The target is an ACT domain-containing protein from Eubacteriales.

Target sequence: MIQQLSIIIQNKIGSVAKVTSILKNNNINLRAIASFDTPEFAILRMVVDQPEKTKTLLTDKGYAVTMSEAIAVELCDRPGVLHDLLQIIADADIGLNYIYSIVIRNSKVPLIILNTDNLEKTKAILEEKGYTVAGQEDVVL

Starting binder sequence: GKAERDGLFARLRVYSRQYIAAGQGDDYAEALIILTIRIMMQAESEEVRQDILRNARGLAQIFRDAGKTKREADAIDRAVDRLAAQ

Computed backbone of the complex, before any changes:
């Protein structure tokens, strides 16, 4: 499992850049980012190398921050691996809440981030099928 | 103020039903939890705190009444319980 941060930002120009500027100024590496927009605000979802430090920092800056677990899965070097992974989840009657990717760094295999309605079952099934589920240590570097 | 808060929660109730109907109830419930935390950070009195918590429980009830979003409703209620204990 990895740690994901979620924050509320305003629906205006520069709101995401303000957050990433705070991370930059504090030497926090942003590994993945995604947003979910609503008419009133947006959720910014982030994976960082230093999740506890980031939570404290953003809270001190006045952001409401939540931290939760998510599954990070390495992509195998095969055609159709993402489809096969999604089909496995569907065949297990597991609800997929959202999905996004981590930017490839230092020649590491890309990671797909998943949130499902049953994280432990999802992890167990993917490992049984031969997928590598990354831990927080795999997004530090 | 109270009038702005009441207007916000009225809109959040409408959007809750819309996002549930669109199959995006899980995303919207997370948004409501974080927004409730943000509003609570700015609450200036116990009366305001209790008003916010009451409204957030009302949002959870919308998710519970929808039938397929009980897990999301439980998540909102757990967040409200944590905030109430502060």
């Amino acid at each position: 499992m990895i740690q994901q941060l979620s924050i509320i930002i305003q629906n205006k120009i520069g709101s995401v850049a303000k957050v990433t500027s705070i991370l930059k100024n504090n030497n926090i590496n942003l590994r993945a980012i995604a947003s979910f927009d609503t008419p009133e605000f947006a959720i910014l979802r982030m994976v960082v190398d230093q999740p506890e430090k980031t939570k404290t920092l953003l809270t001190d800056k006045g952001y409401a921050v939540t931290m939760s677990e998510a599954i990070a899965v390495e992509l195998c070097d095969r055609p159709g691996v993402l489809h096969d992974l999604l089909q496995i989840i569907a065949d297990a009657d597991i609800g997929l809440n959202y999905i996004y990717s981590i930017v490839i760094r230092n020649s590491k295999v890309p990671l797909i981030i998943l949130n499902t309605d049953n994280l432990e079952k999802t992890k167990a099934i993917l490992e049984e099928k031969g997928y590598t589920v990354a831990g927080q240590e795999d997004v530090v570097l | 103020g109270k009038a702005e808060r009441d207007g916000l929660f009225a809109r959040l109730r409408v959007y809750s039903r819309q996002y549930i109907a669109a199959g995006q109830g899980d995303d919207y419930a997370e948004a409501l939890i974080i927004l409730t935390i943000r509003i609570m950070m700015q609450a200036e009195s116990e009366e305001v705190r209790q008003d916010i918590l009451r409204n957030a429980r009302g949002l959870a009830q919308i998710f519970r009444d929808a039938g397929k979003t009980k897990r999301e409703a439980d998540a909102i209620d757990r967040a409200v319980d944590r905030l109430a204990a502060q």

Each effect comes from comparing predicted interfaces, so structures and outcomes alike are computed rather than measured.

## Variant 1: D26H

With D26H, computed binding goes up sharply from the starting design. The aspartate, in binder helix 2, touches only target N97, whereas the histidine lies against both N97 and Y98. A ring probably offers the target tyrosine a better surface than a short carboxylate, which is also costly to shield from water. This variant becomes the running best.

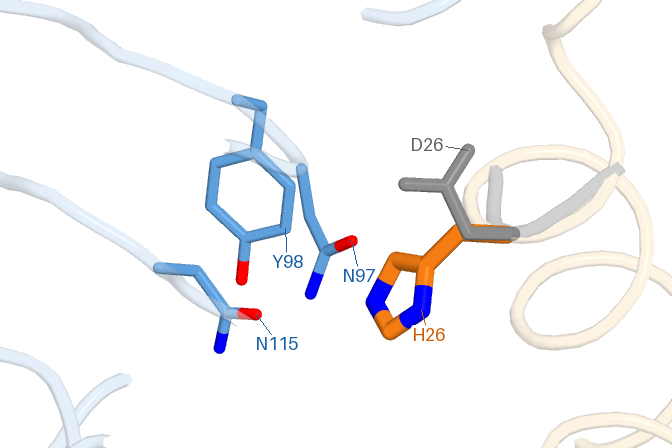
D26H beside target N97, Y98 and N115, with the old side chain in gray, the new one in orange and target residues in blue. Each close-up shows one of several predicted models, with close polar atoms joined by dashes; the text counts only contacts that most of the models share.

## Variant 2: A31M+M41V

A31M+M41V leaves predicted binding essentially unchanged. Both positions are in binder helix 2. M31 keeps the alanine's contacts with target F41 and I43 and adds I8, but V41 gives up the methionine's hold on target Y63 and A64. Binder Y15 also loses target E40, and binder I34 loses target T66. Gains and losses may cancel, and neither substitution is kept.

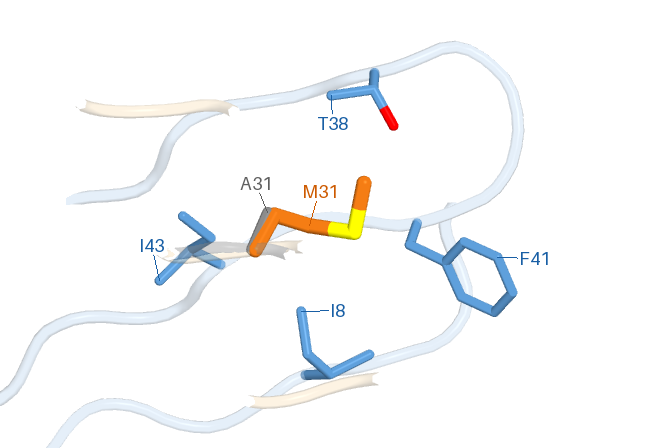
A31M among target I8, T38, F41 and I43.

## Variant 3: I34L

Predicted binding is improved by I34L. This helix 2 position faces the target's strands, where both isomers touch S6, I7, I8 and T66. Leucine trades target A64 for I43 and V65, suggesting that branching farther from the backbone suits this surface. The gain comes even though binder Y19 parts from target T38 and binder R38 from target A64. The running best now carries D26H+I34L.

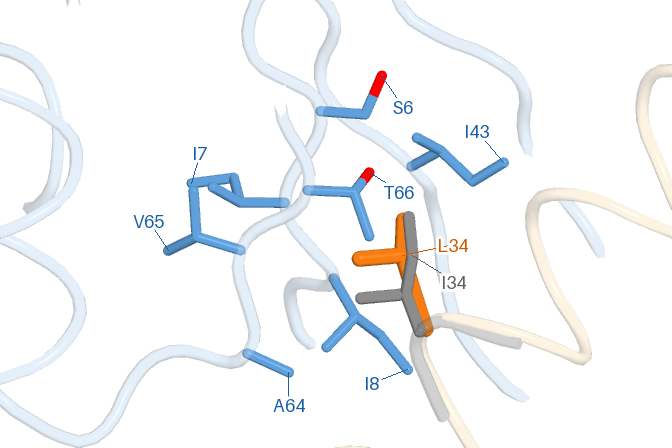
I34L with target S6, I7, I8, I43, A64, V65 and T66.

## Variant 4: L34V+E72L

The L34V+E72L variant ranks lower than the running best. The smaller valine loses target S6, I43 and V65 while picking up A64, and binder Y19 and R38 regain target T38 and A64, respectively. Position 72, in binder helix 4, has no lasting contact with the target as either residue. Thinner packing at 34 is the likelier cause, though an effect of E72L cannot be excluded. Both are dropped.

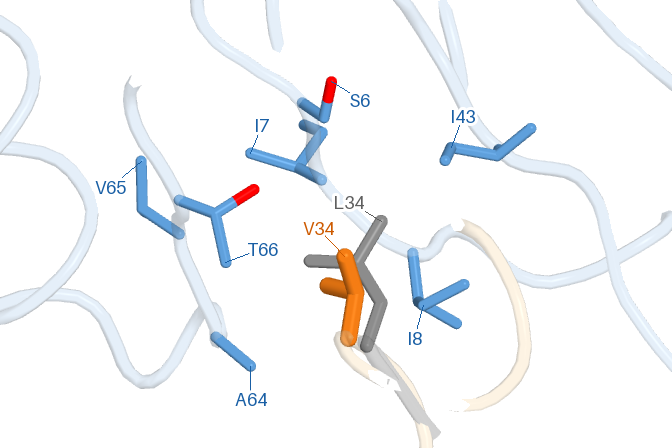
L34V against target S6, I7, I8, I43, A64, V65 and T66.

## Variant 5: Y19F+E30D

Computed binding holds about level with Y19F+E30D. In binder helix 1, F19 retains target F36 and P39 and adds T38, so those contacts appear not to need the hydroxyl. In helix 2, D30 preserves the salt bridge to target R45 but lacks the glutamate's hydrogen bond to S6 and its contact with I43. The shorter acid seems tolerable in this pairing. The running best stays as it is.

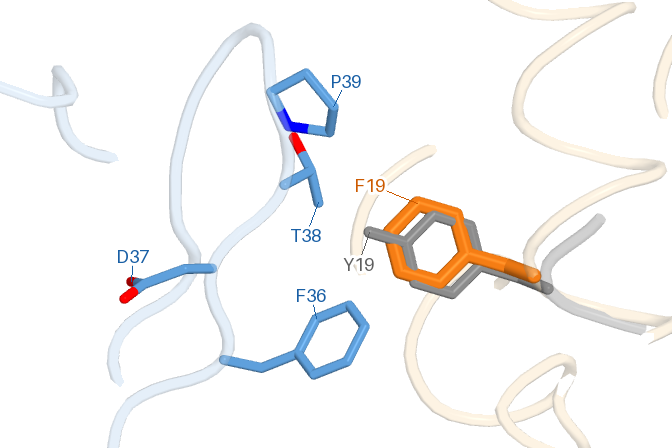
Y19F next to target F36, D37, T38 and P39.

## Variant 6: H26D+I33V

H26D+I33V is expected to be a much weaker binder. In the running best, H26 rests against target N97 and Y98 and hydrogen bonds to N97 and N115. Aspartate keeps only a packing contact with N97. Binder position 33, also in helix 2, just grazes target T66 with either side chain. Since this reverses the substitution isolated in variant 1, losing the histidine probably explains most of the drop. Neither substitution is carried forward.

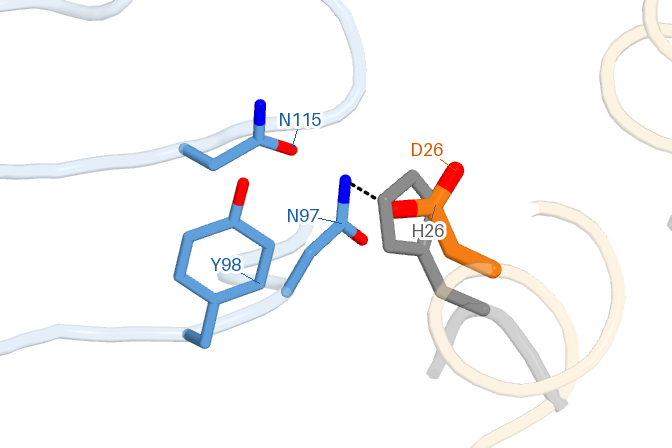
H26D near target N97, Y98 and N115.

## Variant 7: A31I+L34V

A31I+L34V ranks about even with the running best. Binder A31 touches only target F41, which isoleucine exchanges for I8, F36, T38 and I43. Binder V34 again gives up target S6, I43 and V65 for A64. Elsewhere, binder L8 and R38 gain target F41, Y19 shifts from target P39 to T38, Y15 leaves target E40, and H26 loses its hydrogen bond to target N115. Set beside variant 4, this suggests that bulk at 31 may offset a smaller residue at 34. The pair is not kept.

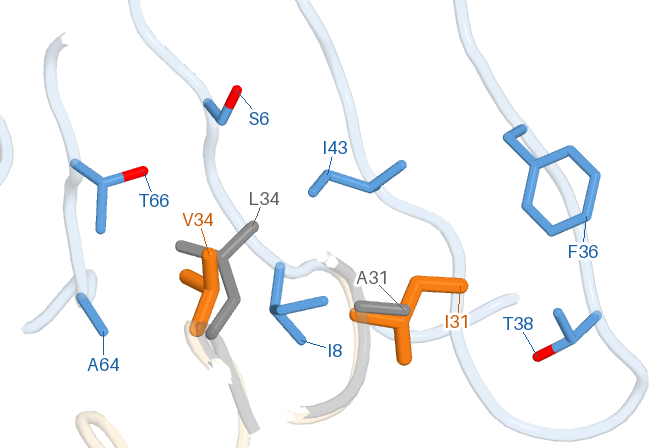
A31I+L34V with target S6, I8, F36, T38, I43, A64 and T66.

## Variant 8: L35H+I37L

L35H+I37L is predicted to destabilize the complex severely. In the running best, these helix 2 residues cover nonpolar groups, L35 on target I8 and F41 and I37 on target A64. The variant cannot be placed reliably on the target, so its contacts are unknown. A polar histidine on that hydrophobic patch is a plausible cause, but I37L may contribute. Both are discarded.

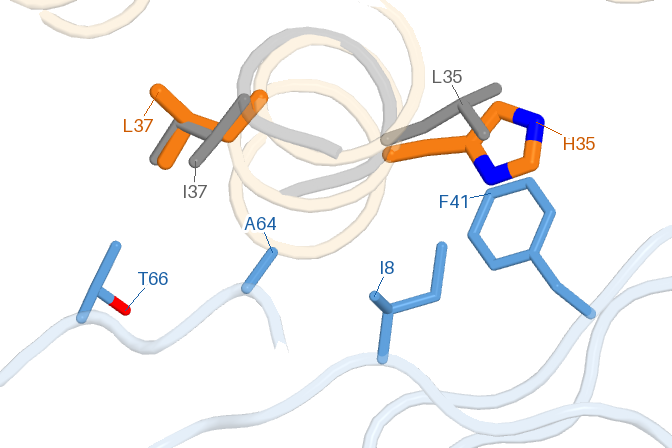
L35H+I37L laid onto the running best's pose, with target I8, F41, A64 and T66.

## Variant 9: R71K

R71K makes little difference to predicted binding. The arginine, in binder helix 4, leans on target D117 and forms a salt bridge with it. Lysine instead hydrogen bonds to that residue's backbone, and binder Y19 gains target T38. One polar link may simply stand in for another. The running best keeps R71.

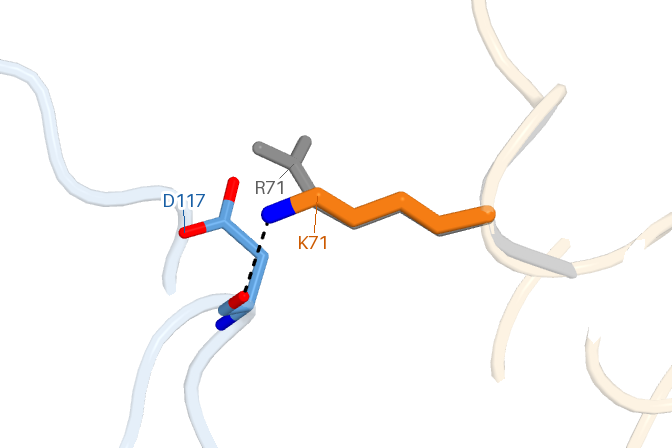
R71K beside target D117.

## Variant 10: R11K+E30I

Computed binding goes down steeply with R11K+E30I. Beforehand, R11 in binder helix 1 pairs with target E40, while binder E30 forms a salt bridge with target R45, hydrogen bonds to S6 and touches I43. No dependable arrangement of the complex emerges for the variant. Lysine conserves its position's charge whereas isoleucine does not, making E30I the stronger suspect, although this pair cannot separate them. Neither is retained.

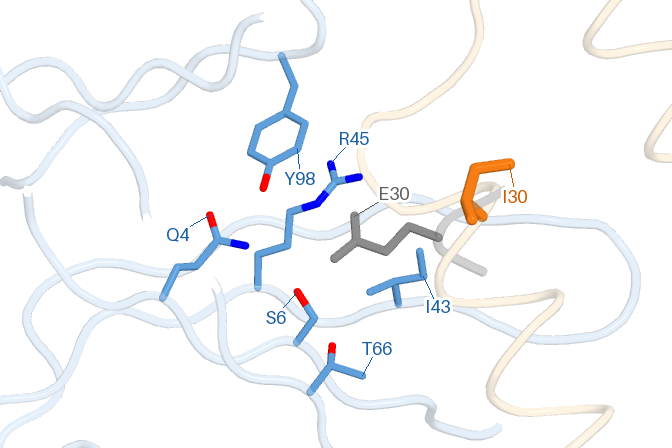
E30I superimposed on the running best's pose, with target Q4, S6, I43, R45, T66 and Y98.

## Variant 11: E30A

Predicted binding is greatly reduced by E30A alone. The binder's placement is again uncertain, but alanine cannot supply either the salt bridge to target R45 or the side-chain hydrogen bond to target S6. Aspartate kept only the salt bridge in variant 5 and was tolerated, so the negative charge is probably what matters most. Binder E30 stays.

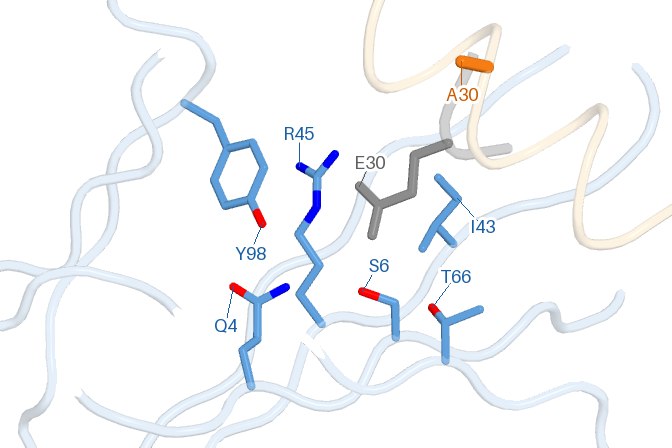
E30A laid onto the running best's pose, among target Q4, S6, I43, R45, T66 and Y98.

## Variant 12: H26L+R71N

H26L+R71N is expected to be a weaker binder. Binder L26 still meets target N97 and Y98 but cannot make the histidine's hydrogen bonds to N97 and N115. Binder N71 no longer holds target D117, while Y19 gains target T38. Lost polar links at either substituted position could account for the decline, and the pair is set aside.

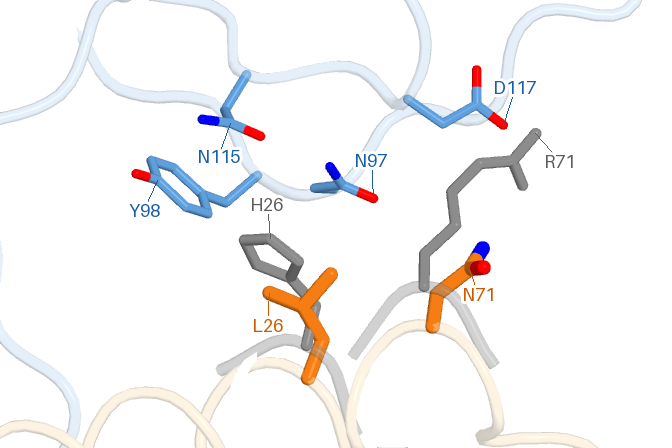
H26L+R71N with target N97, Y98, N115 and D117.

## Variant 13: D27N+A31L

D27N+A31L is predicted to stabilize the complex. In binder helix 2, N27 stays against target F36 and replaces the aspartate's salt bridge to target R45 with a hydrogen bond. Binder L31 keeps target F41 and extends to I8, T38 and I43. Meanwhile, binder Y19 moves from target P39 to T38, and Y15 loses target E40. Leucine plausibly fills a largely nonpolar space that alanine leaves open, and asparagine may ease repulsion near binder E30, but neither is tested alone. Both join D26H+I34L in the running best.

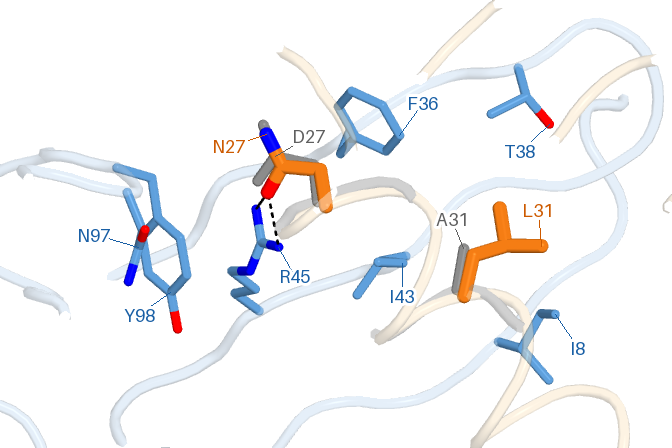
D27N+A31L among target I8, F36, T38, I43, R45, N97 and Y98.

## Variant 14: H26Y

With H26Y, predicted binding is about unchanged. Like histidine, tyrosine contacts target N97 and Y98 and hydrogen bonds to N115, and it also rests against N115. Either ring with a polar group appears to serve, and the extra size brings no clear benefit. The running best retains H26.

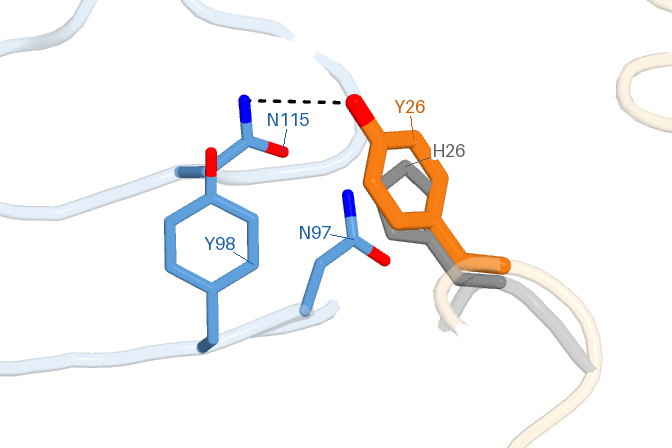
H26Y alongside target N97, Y98 and N115.

## Variant 15: L34Y

The L34Y variant ranks far lower. Tyrosine keeps target S6, I8, I43 and T66 but loses I7 and V65. Its binder neighbours suffer too: E30 loses its hydrogen bond to target S6, L35 leaves target I8, and I37 leaves target A64. The ring is probably too bulky for the helix to sit closely against the strands. L34 stays.

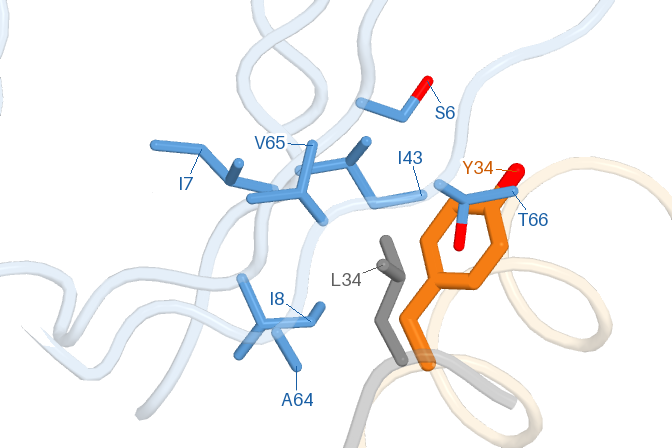
L34Y facing target S6, I7, I8, I43, A64, V65 and T66.

## Variant 16: R38E

Computed binding hardly moves with R38E. The arginine, in binder helix 2, touches target I8 and A64, and glutamate keeps only I8. Neither forms a salt bridge with the target, which may explain why reversing the charge matters so little. The substitution is not adopted.

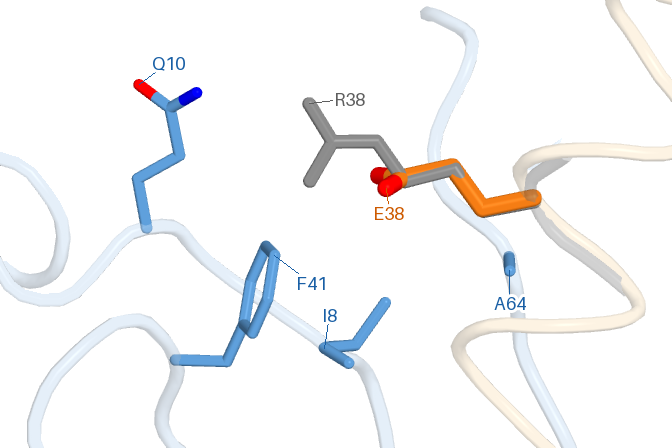
R38E near target I8, Q10, F41 and A64.

## The final design and what the predictions favor

The overall best is variant 13, which carries D26H+D27N+A31L+I34L. It ranks far higher than the start, and its interface is predicted with confidence.

Final binder sequence: GKAERDGLFARLRVYSRQYIAAGQGHNYAELLILLTIRIMMQAESEEVRQDILRNARGLAQIFRDAGKTKREADAIDRAVDRLAAQ

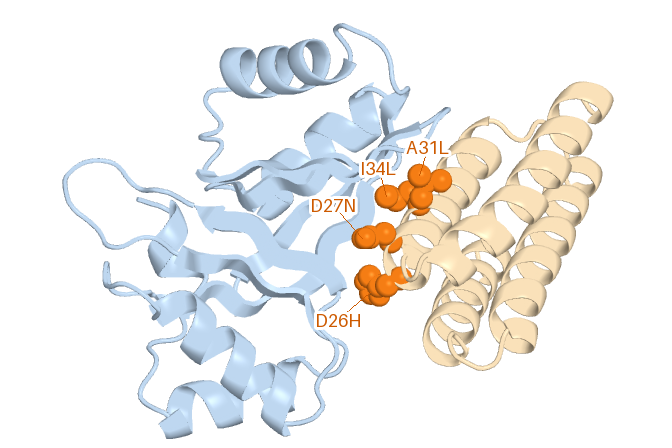
The whole final complex, with the target in pale blue, the binder in pale orange and side chains that differ from the start as orange spheres.

The predictions favor a binder whose helix 2 lays aliphatic side chains across the target's strands around I8, F41 and I43. Leucine is the best residue tried at binder position 34. Leucine at 31 is favored together with asparagine at 27, and binder L35, I37 and M41 continue the nonpolar face toward target A64. From helix 1, binder Y15 and Y19 cover target F36, T38 and P39, while R11 pairs with target E40.

Beside this core, the predictions favor an acid at binder position 30, facing target R45, and a ring able to hydrogen bond at 26, histidine or tyrosine, facing target N97, Y98 and N115. There is more freedom at binder position 38, which accepts either charge, and at 71, which accepts arginine or lysine. The clearest things to avoid in the binder are aspartate at 26, loss of the acid at 30 and a residue as bulky as tyrosine at 34. On the weaker evidence of paired substitutions, the predictions also disfavor histidine at 35, valine at 34 while 31 remains small, and removing the polar links at 26 and 71 together.